# Fitting a minibinder to a Flavobacterium DUF4286 protein

How can a small protein cover an exposed aromatic ring while also satisfying the charged groups beside it? This site on a DUF4286 domain-containing protein from Flavobacterium poses that problem. A strand presents phenylalanine and leucine, which favor burial, near arginines that need polar partners. All structures and binding effects here come from calculation rather than experiment.

Target sequence: MIIYNVTINITEEIHDAWLLWMNNQHIPEVMATGKFLSARLVRVHVDQPMDTIVFAAQYVCKDKATLEQYYLEDAPKMRQKGLELWGDQALYFRTELEVISEF

Starting binder, 70 residues: MKKKKYTVKSSADVSIDEYGNYEIDLNLILISKDPDEPPIRVPVGITVPSPELIPKAIEVAKNIVLSMLN

Backbone model:
Amino acid sequence: MIIYNVTINITEEIHDAWLLWMNNQHIPEVMATGKFLSARLVRVHVDQPMDTIVFAAQYVCKDKATLEQYYLEDAPKMRQKGLELWGDQALYFRTELEVISEF
Amino acid sequence: MKKKKYTVKSSADVSIDEYGNYEIDLNLILISKDPDEPPIRVPVGITVPSPELIPKAIEVAKNIVLSMLN
């Protein structure tokens, strides 16, 4: 299993609106592609004060081949929607995690 | 100040996607103070709407990774 991990830095200005959009629209649209088994949105706590707030959206995918299809078929469209709404007030950092164990 | 466990080097390939956005394929190379520990490569994908944001996005990515590991 692969976790498609998206770390997001947002400004305080957009926080409430961005969180509502993530929960009510964006994450449901990503799940509706049928390529992910589950999703989690978490806040990343940092030790030092920042002008930005850090979240991680974690999408569980069954395998790398399915994630590659998401990149090909859906990902450019999904990224464009966020960029149109939030511009430079949200920065998205994509990494891939492999699940080694679950308990 | 405590000694940092890692320093970071980076390289990036930048392309333009079908919407005119800048795709950054970033490779962060984490170099440990422990000479017996091999470097760690962290691939990071970033998309920004303008080229002026590329340096900021790379710097933010470095800072996030370092804050998690150091």

The binder's third strand pairs with the target through a backbone hydrogen bond from G45 to target R94. Binder V44, I46, V60, A61 and I64 surround target F93, while binder D17, E23 and T47 engage the target's arginines, R79 and R94.

Each trial mutates the current lead, meaning the best design so far, and is compared with it.

## Trial 1: Y19D and A57F

The Y19D/A57F variant is predicted to bind far less avidly than the current lead. In a binder loop, Y19 lies against target P76, K77 and Q80, whereas aspartate reaches only Q80. On the binder helix, F57 rests on target L91, where alanine only grazed target F93. Binder P49 gains contact with target L83 as binder N21 loses it. Either the missing ring or the added bulk could be responsible.

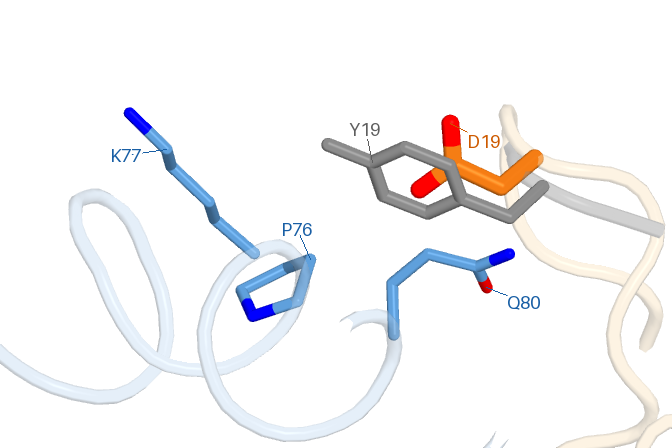
Y19D beside target P76, K77 and Q80, with the old side chain gray, the new one orange and target residues blue. Throughout, dashed lines are the polar contacts of just the one model drawn; only those that persist from model to model count as bonds in the text.

## Trial 2: V44P and L53M

Taken together, V44P and L53M appear to strongly disfavor binding in the model. Proline at binder position 44 gives up valine's hold on target F93 and only brushes target R94 and T95. Helix residue 53 touches target D88 either way. Proline is the likelier cause, since it fits poorly in strands, but the mutations are not separated.

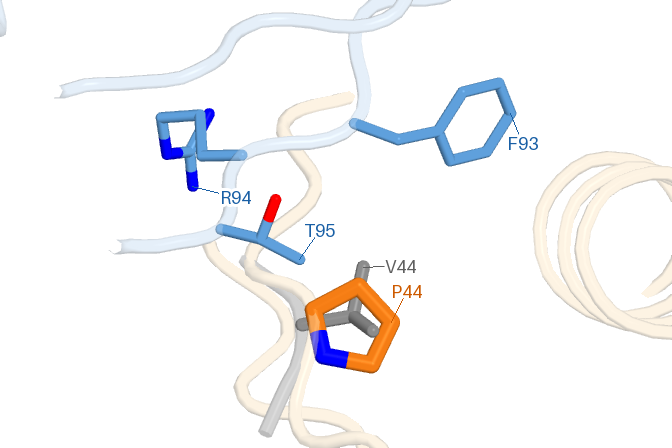
V44P near target F93, R94 and T95.

## Trial 3: E23Y and T47Y

E23Y with T47Y pushes predicted binding sharply downward. On the binder's second strand, E23 forms salt bridges with target R79 and R94, while Y23 scarcely reaches R94. On the third strand, Y47 keeps threonine's hydrogen bonds to both arginines and adds packing. That packing plausibly cannot make up for the lost negative charge.

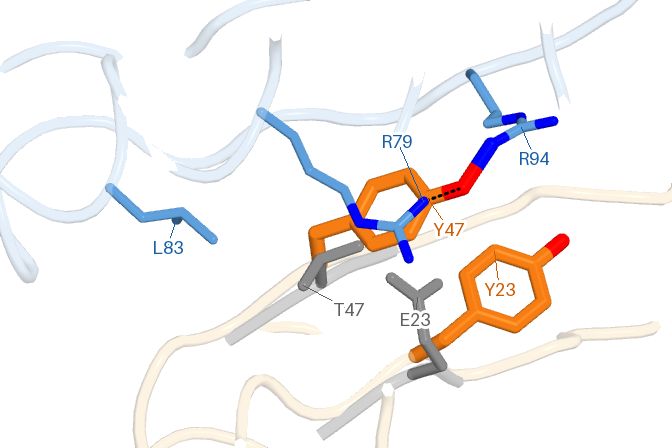
T47Y and E23Y with target R79, L83 and R94.

## Trial 4: M68Y

The M68Y variant is expected to bind about as well as the current lead. Near the end of the binder helix, tyrosine turns a glancing contact with target V44 into a fuller one. This brings no evident benefit, so M68 stays.

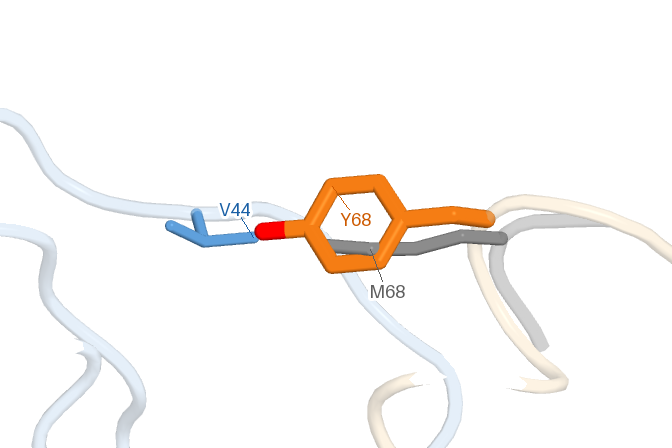
M68Y beside target V44.

## Trial 5: Y19H

Taken on its own, Y19H appears binding-neutral in the model. Histidine still lies against target P76 and Q80 but lets go of target K77. A smaller ring seems sufficient in this binder loop, though the lead keeps tyrosine.

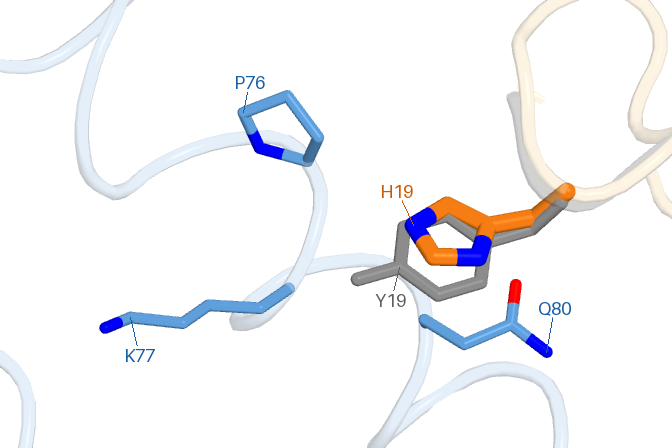
Y19H with target P76, K77 and Q80.

## Trial 6: N21L and P49M

N21L with P49M leaves predicted binding roughly where it was. On the binder's second strand, leucine cannot make asparagine's hydrogen bond to target Q80, though it touches both Q80 and target L83. In a binder loop, M49 settles against L83, which proline only skimmed. A polar loss and a nonpolar gain may cancel. Neither mutation is kept.

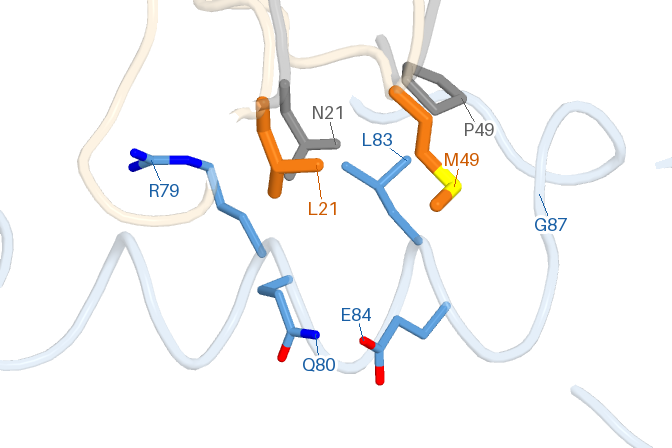
N21L and P49M near target R79, Q80 and L83.

## Trial 7: I46L and T47E

The I46L/T47E variant is predicted to bind less avidly than the current lead. Binder L46 still meets target F93, and E47 replaces threonine's hydrogen bonds with salt bridges to target R79 and R94. The contacts do not explain the decline. One possibility is that both mutations remove beta-branched side chains, which generally suit strands.

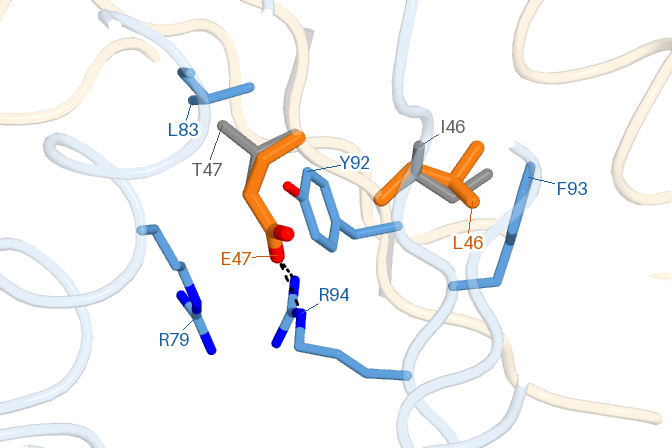
T47E and I46L with target R79, F93 and R94.

## Trial 8: N63R

Taken on its own, N63R appears to favor binding in the model. Asparagine at this binder helix position has no lasting partner, while the longer arginine just reaches Q48 in a target loop. Extra reach toward a polar surface may help, although so faint a contact is a thin explanation. N63R enters the lead.

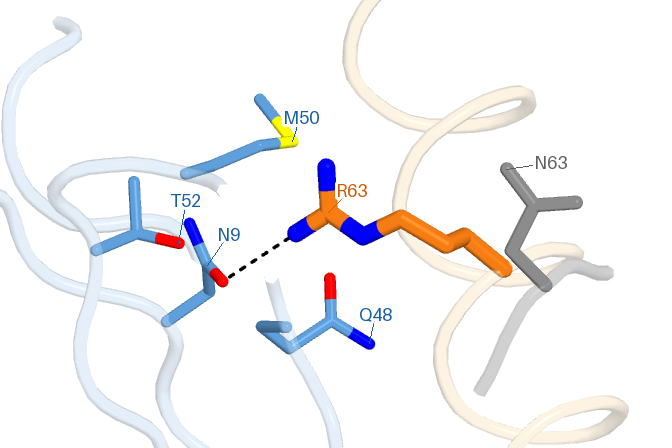
N63R near target N9, Q48, M50 and T52.

## Trial 9: E23D and K56R

E23D with K56R barely moves predicted binding. The shorter acid keeps the salt bridge to target R94 but loses the one to R79. On the binder helix, R56 only grazes target D88 and L91, where lysine lay against L91, and binder I64 leaves target V54. Both mutations preserve charge, which may explain the tolerance. The lead is unchanged.

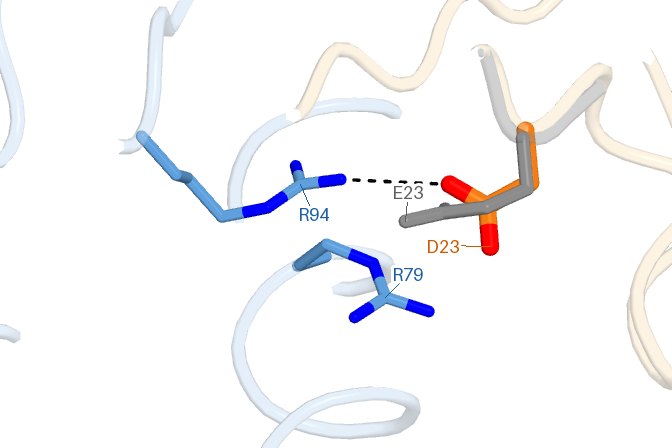
E23D with target R79 and R94.

## Trial 10: S15E and V60A

The S15E/V60A variant is expected to bind less avidly than the current lead. Position 15, on the binder's first strand, has no stable target contact in either form. Helix residue V60 spans target N9, L91 and F93, but alanine reaches only F93, and binder I64 loses target T7. Thinner packing is the likelier cause, although S15E could contribute.

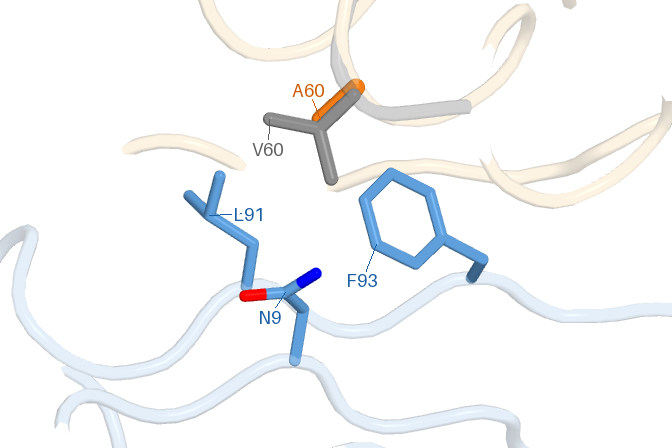
V60A facing target N9, L91 and F93.

## Trial 11: E23Y

Taken on its own, E23Y appears to strongly disfavor binding in the model. Tyrosine rests against target R79, but the salt bridges to target R79 and R94 disappear, as does binder I64's contact with target V54. This mutation could therefore account for the drop in trial 3. Since aspartate is tolerated in trial 9, negative charge seems more important than length.

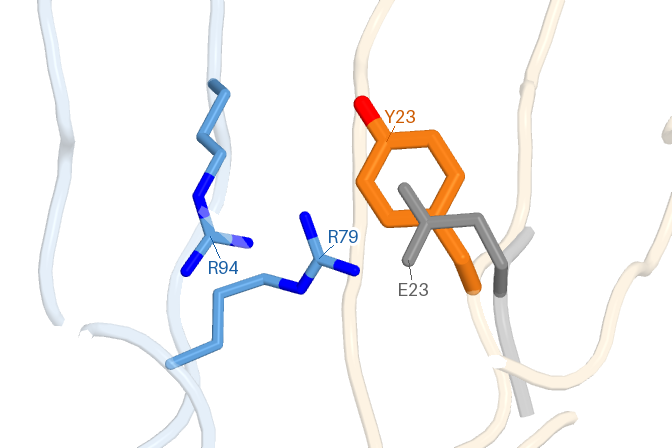
E23Y with target R79 and R94.

## Trial 12: G45Y and V60Q

G45Y with V60Q drives predicted binding far downward. Binder Y45 retains the backbone hydrogen bond to target R94 and adds side-chain contact with it. Binder Q60 hydrogen-bonds to target N9 and still touches F93, but abandons L91, while binder I64 loses target V54. Bulk at the strand pairing, a polar group in the hydrophobic patch, or both may be costly.

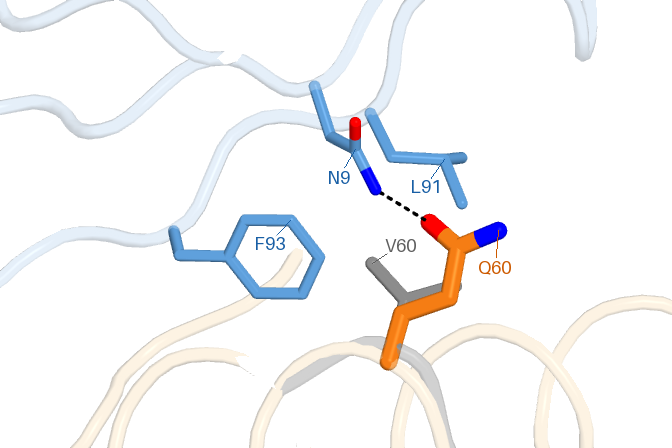
V60Q facing target N9, L91 and F93.

## Trial 13: G45W

The G45W variant is predicted to bind less avidly than the current lead. Tryptophan preserves the backbone hydrogen bond and spreads over target R94, T95 and E96, yet binder E23 loses its salt bridge to R94. Both aromatic replacements at 45 add contact in designs that fare worse, suggesting that the space beside R94 is better left open.

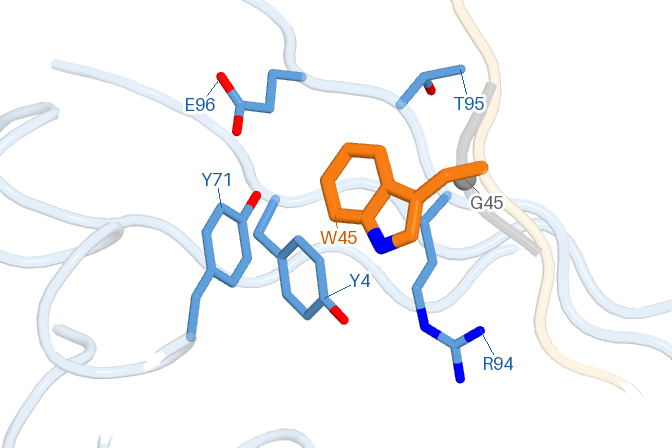
G45W near target R94, T95 and E96.

## Trial 14: V48K

Taken on its own, V48K appears to strongly disfavor binding in the model. On the binder's third strand, lysine makes fuller contact with target L91 than valine does. However, target R79 loses its salt bridge with binder D17 and both its hydrogen bond and packing with binder T47. The new positive charge may repel R79 or distort the strand.

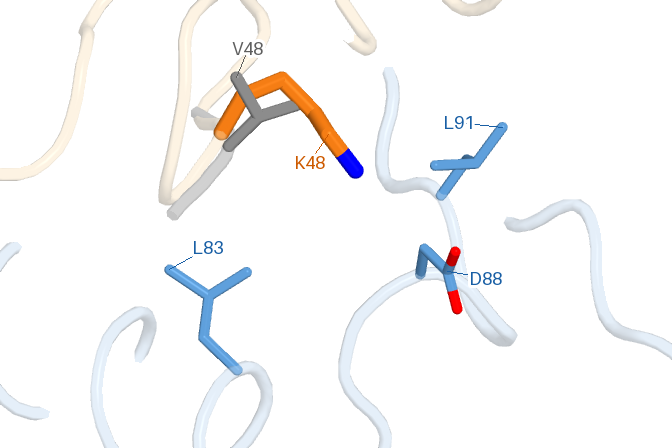
V48K near target L83, D88 and L91.

## Trial 15: N21L

N21L alone pushes predicted binding downward. Leucine touches target Q80 and L83 but again forfeits the hydrogen bond to Q80, which therefore seems useful. P49M may have offset this loss in trial 6, although that design also lacked N63R.

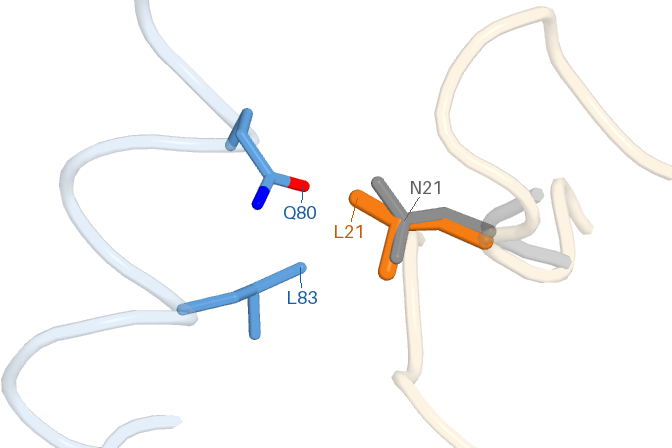
N21L with target Q80 and L83.

## Trial 16: L53I and V65F

The L53I/V65F variant is expected to bind more avidly than the current lead. Both positions lie on the binder helix. I53 touches target D88 much as leucine does. F65 reaches target F93 and T95, where valine had no consistent partner, while binder I64 releases target T7. The ring plausibly extends the hydrophobic patch, but its effect is not isolated. Both mutations are carried forward.

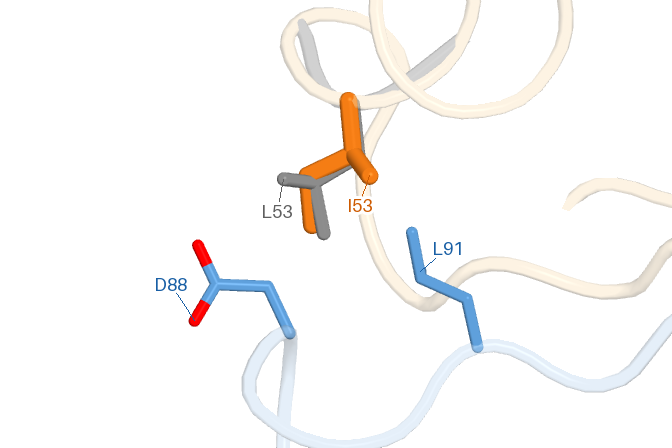
L53I near target D88 and L91.

## Trial 17: K9E

Taken on its own, K9E appears binding-neutral in the model. Neither side chain on the binder's first strand holds a target contact, which fits the indifference to charge reversal. Binder F65 slips off target F93 without evident cost. The lead keeps K9.

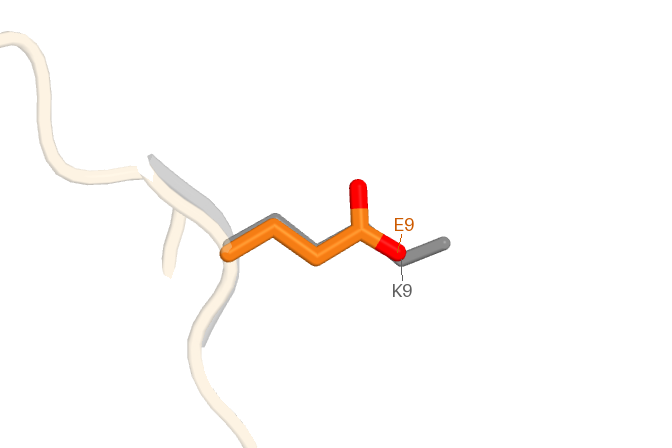
K9E, with no target residue close enough to be drawn.

## Trial 18: V42T and L69A

V42T with L69A moves predicted binding upward. Binder strand position 42 only brushes target T95 in either form, and helix position 69 has no regular partner. The gains arise elsewhere: binder S67 hydrogen-bonds to the backbone of target D47, and binder M68 closes on target V44. The end of the helix may settle closer to this target loop, though neither mutation can be credited alone. Both join the lead.

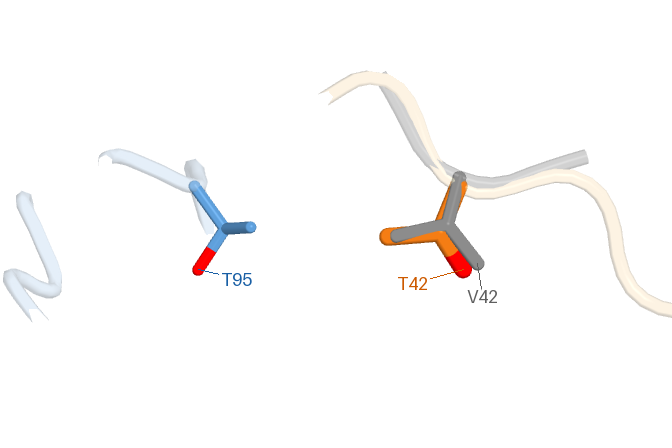
V42T beside target T95.

## Trial 19: Y19W and I46F

The Y19W/I46F variant is predicted to bind about as well as the current lead. Binder loop residue 19 still rests on target P76, and strand residue 46 on target F93. Binder A57 gains target L91 while binder I64 loses F93. The larger rings seem merely to redistribute contact, and neither is kept.

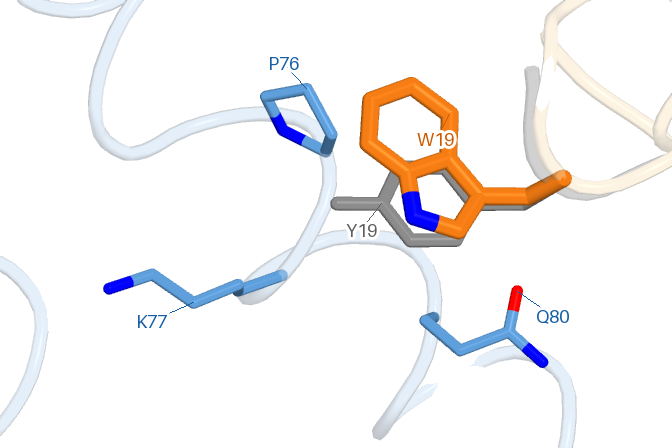
Y19W near target P76, K77 and Q80.

## The resulting design

The best design overall is the lead from trial 18, carrying V42T, L53I, N63R, V65F and L69A. It is predicted to bind far better than the starting binder, with a confidently modelled interface.

Final sequence: MKKKKYTVKSSADVSIDEYGNYEIDLNLILISKDPDEPPIRTPVGITVPSPEIIPKAIEVAKRIFLSMAN

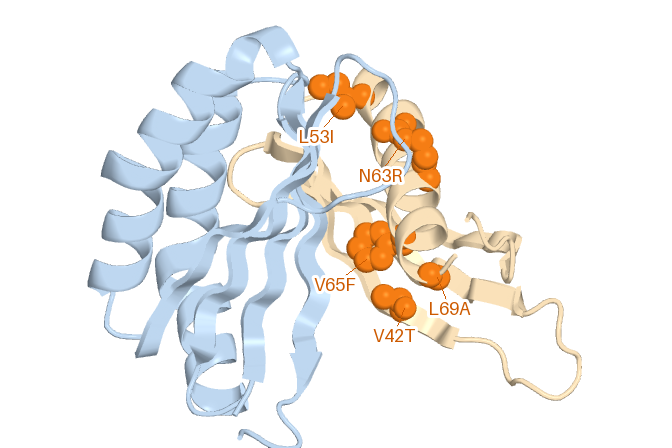
The whole final complex, with the target pale blue, the binder pale orange and side chains that differ from the start as orange spheres.

## What this target wants from a binder

The predictions favor a nonpolar cradle for target F93, built from binder V44, I46, V60, A61, I64 and F65, with V60 large enough to reach target L91 as well. They also favor intact strand pairing, with glycine at binder position 45 and threonine at 47 to hydrogen-bond with target R79 and R94.

Around this core, the modelled preferences are an acid at binder position 23 for target R94, asparagine at 21 for target Q80, and a ring at 19 over target P76. Along the binder helix, I53 and K56 meet target D88, R63 hydrogen-bonds to target N9 in the final model, and S67 and M68 engage the target loop from V44 to D47.

The clearest predicted liabilities are losing the charge at binder position 23, placing lysine at 48 or tryptophan at 45, and putting leucine alone at 21. Paired mutations also warn, less certainly, against aspartate at 19, proline at 44, and a small or polar residue at 60. Added contact is not reliably favored, especially when it costs the target's arginines their partners.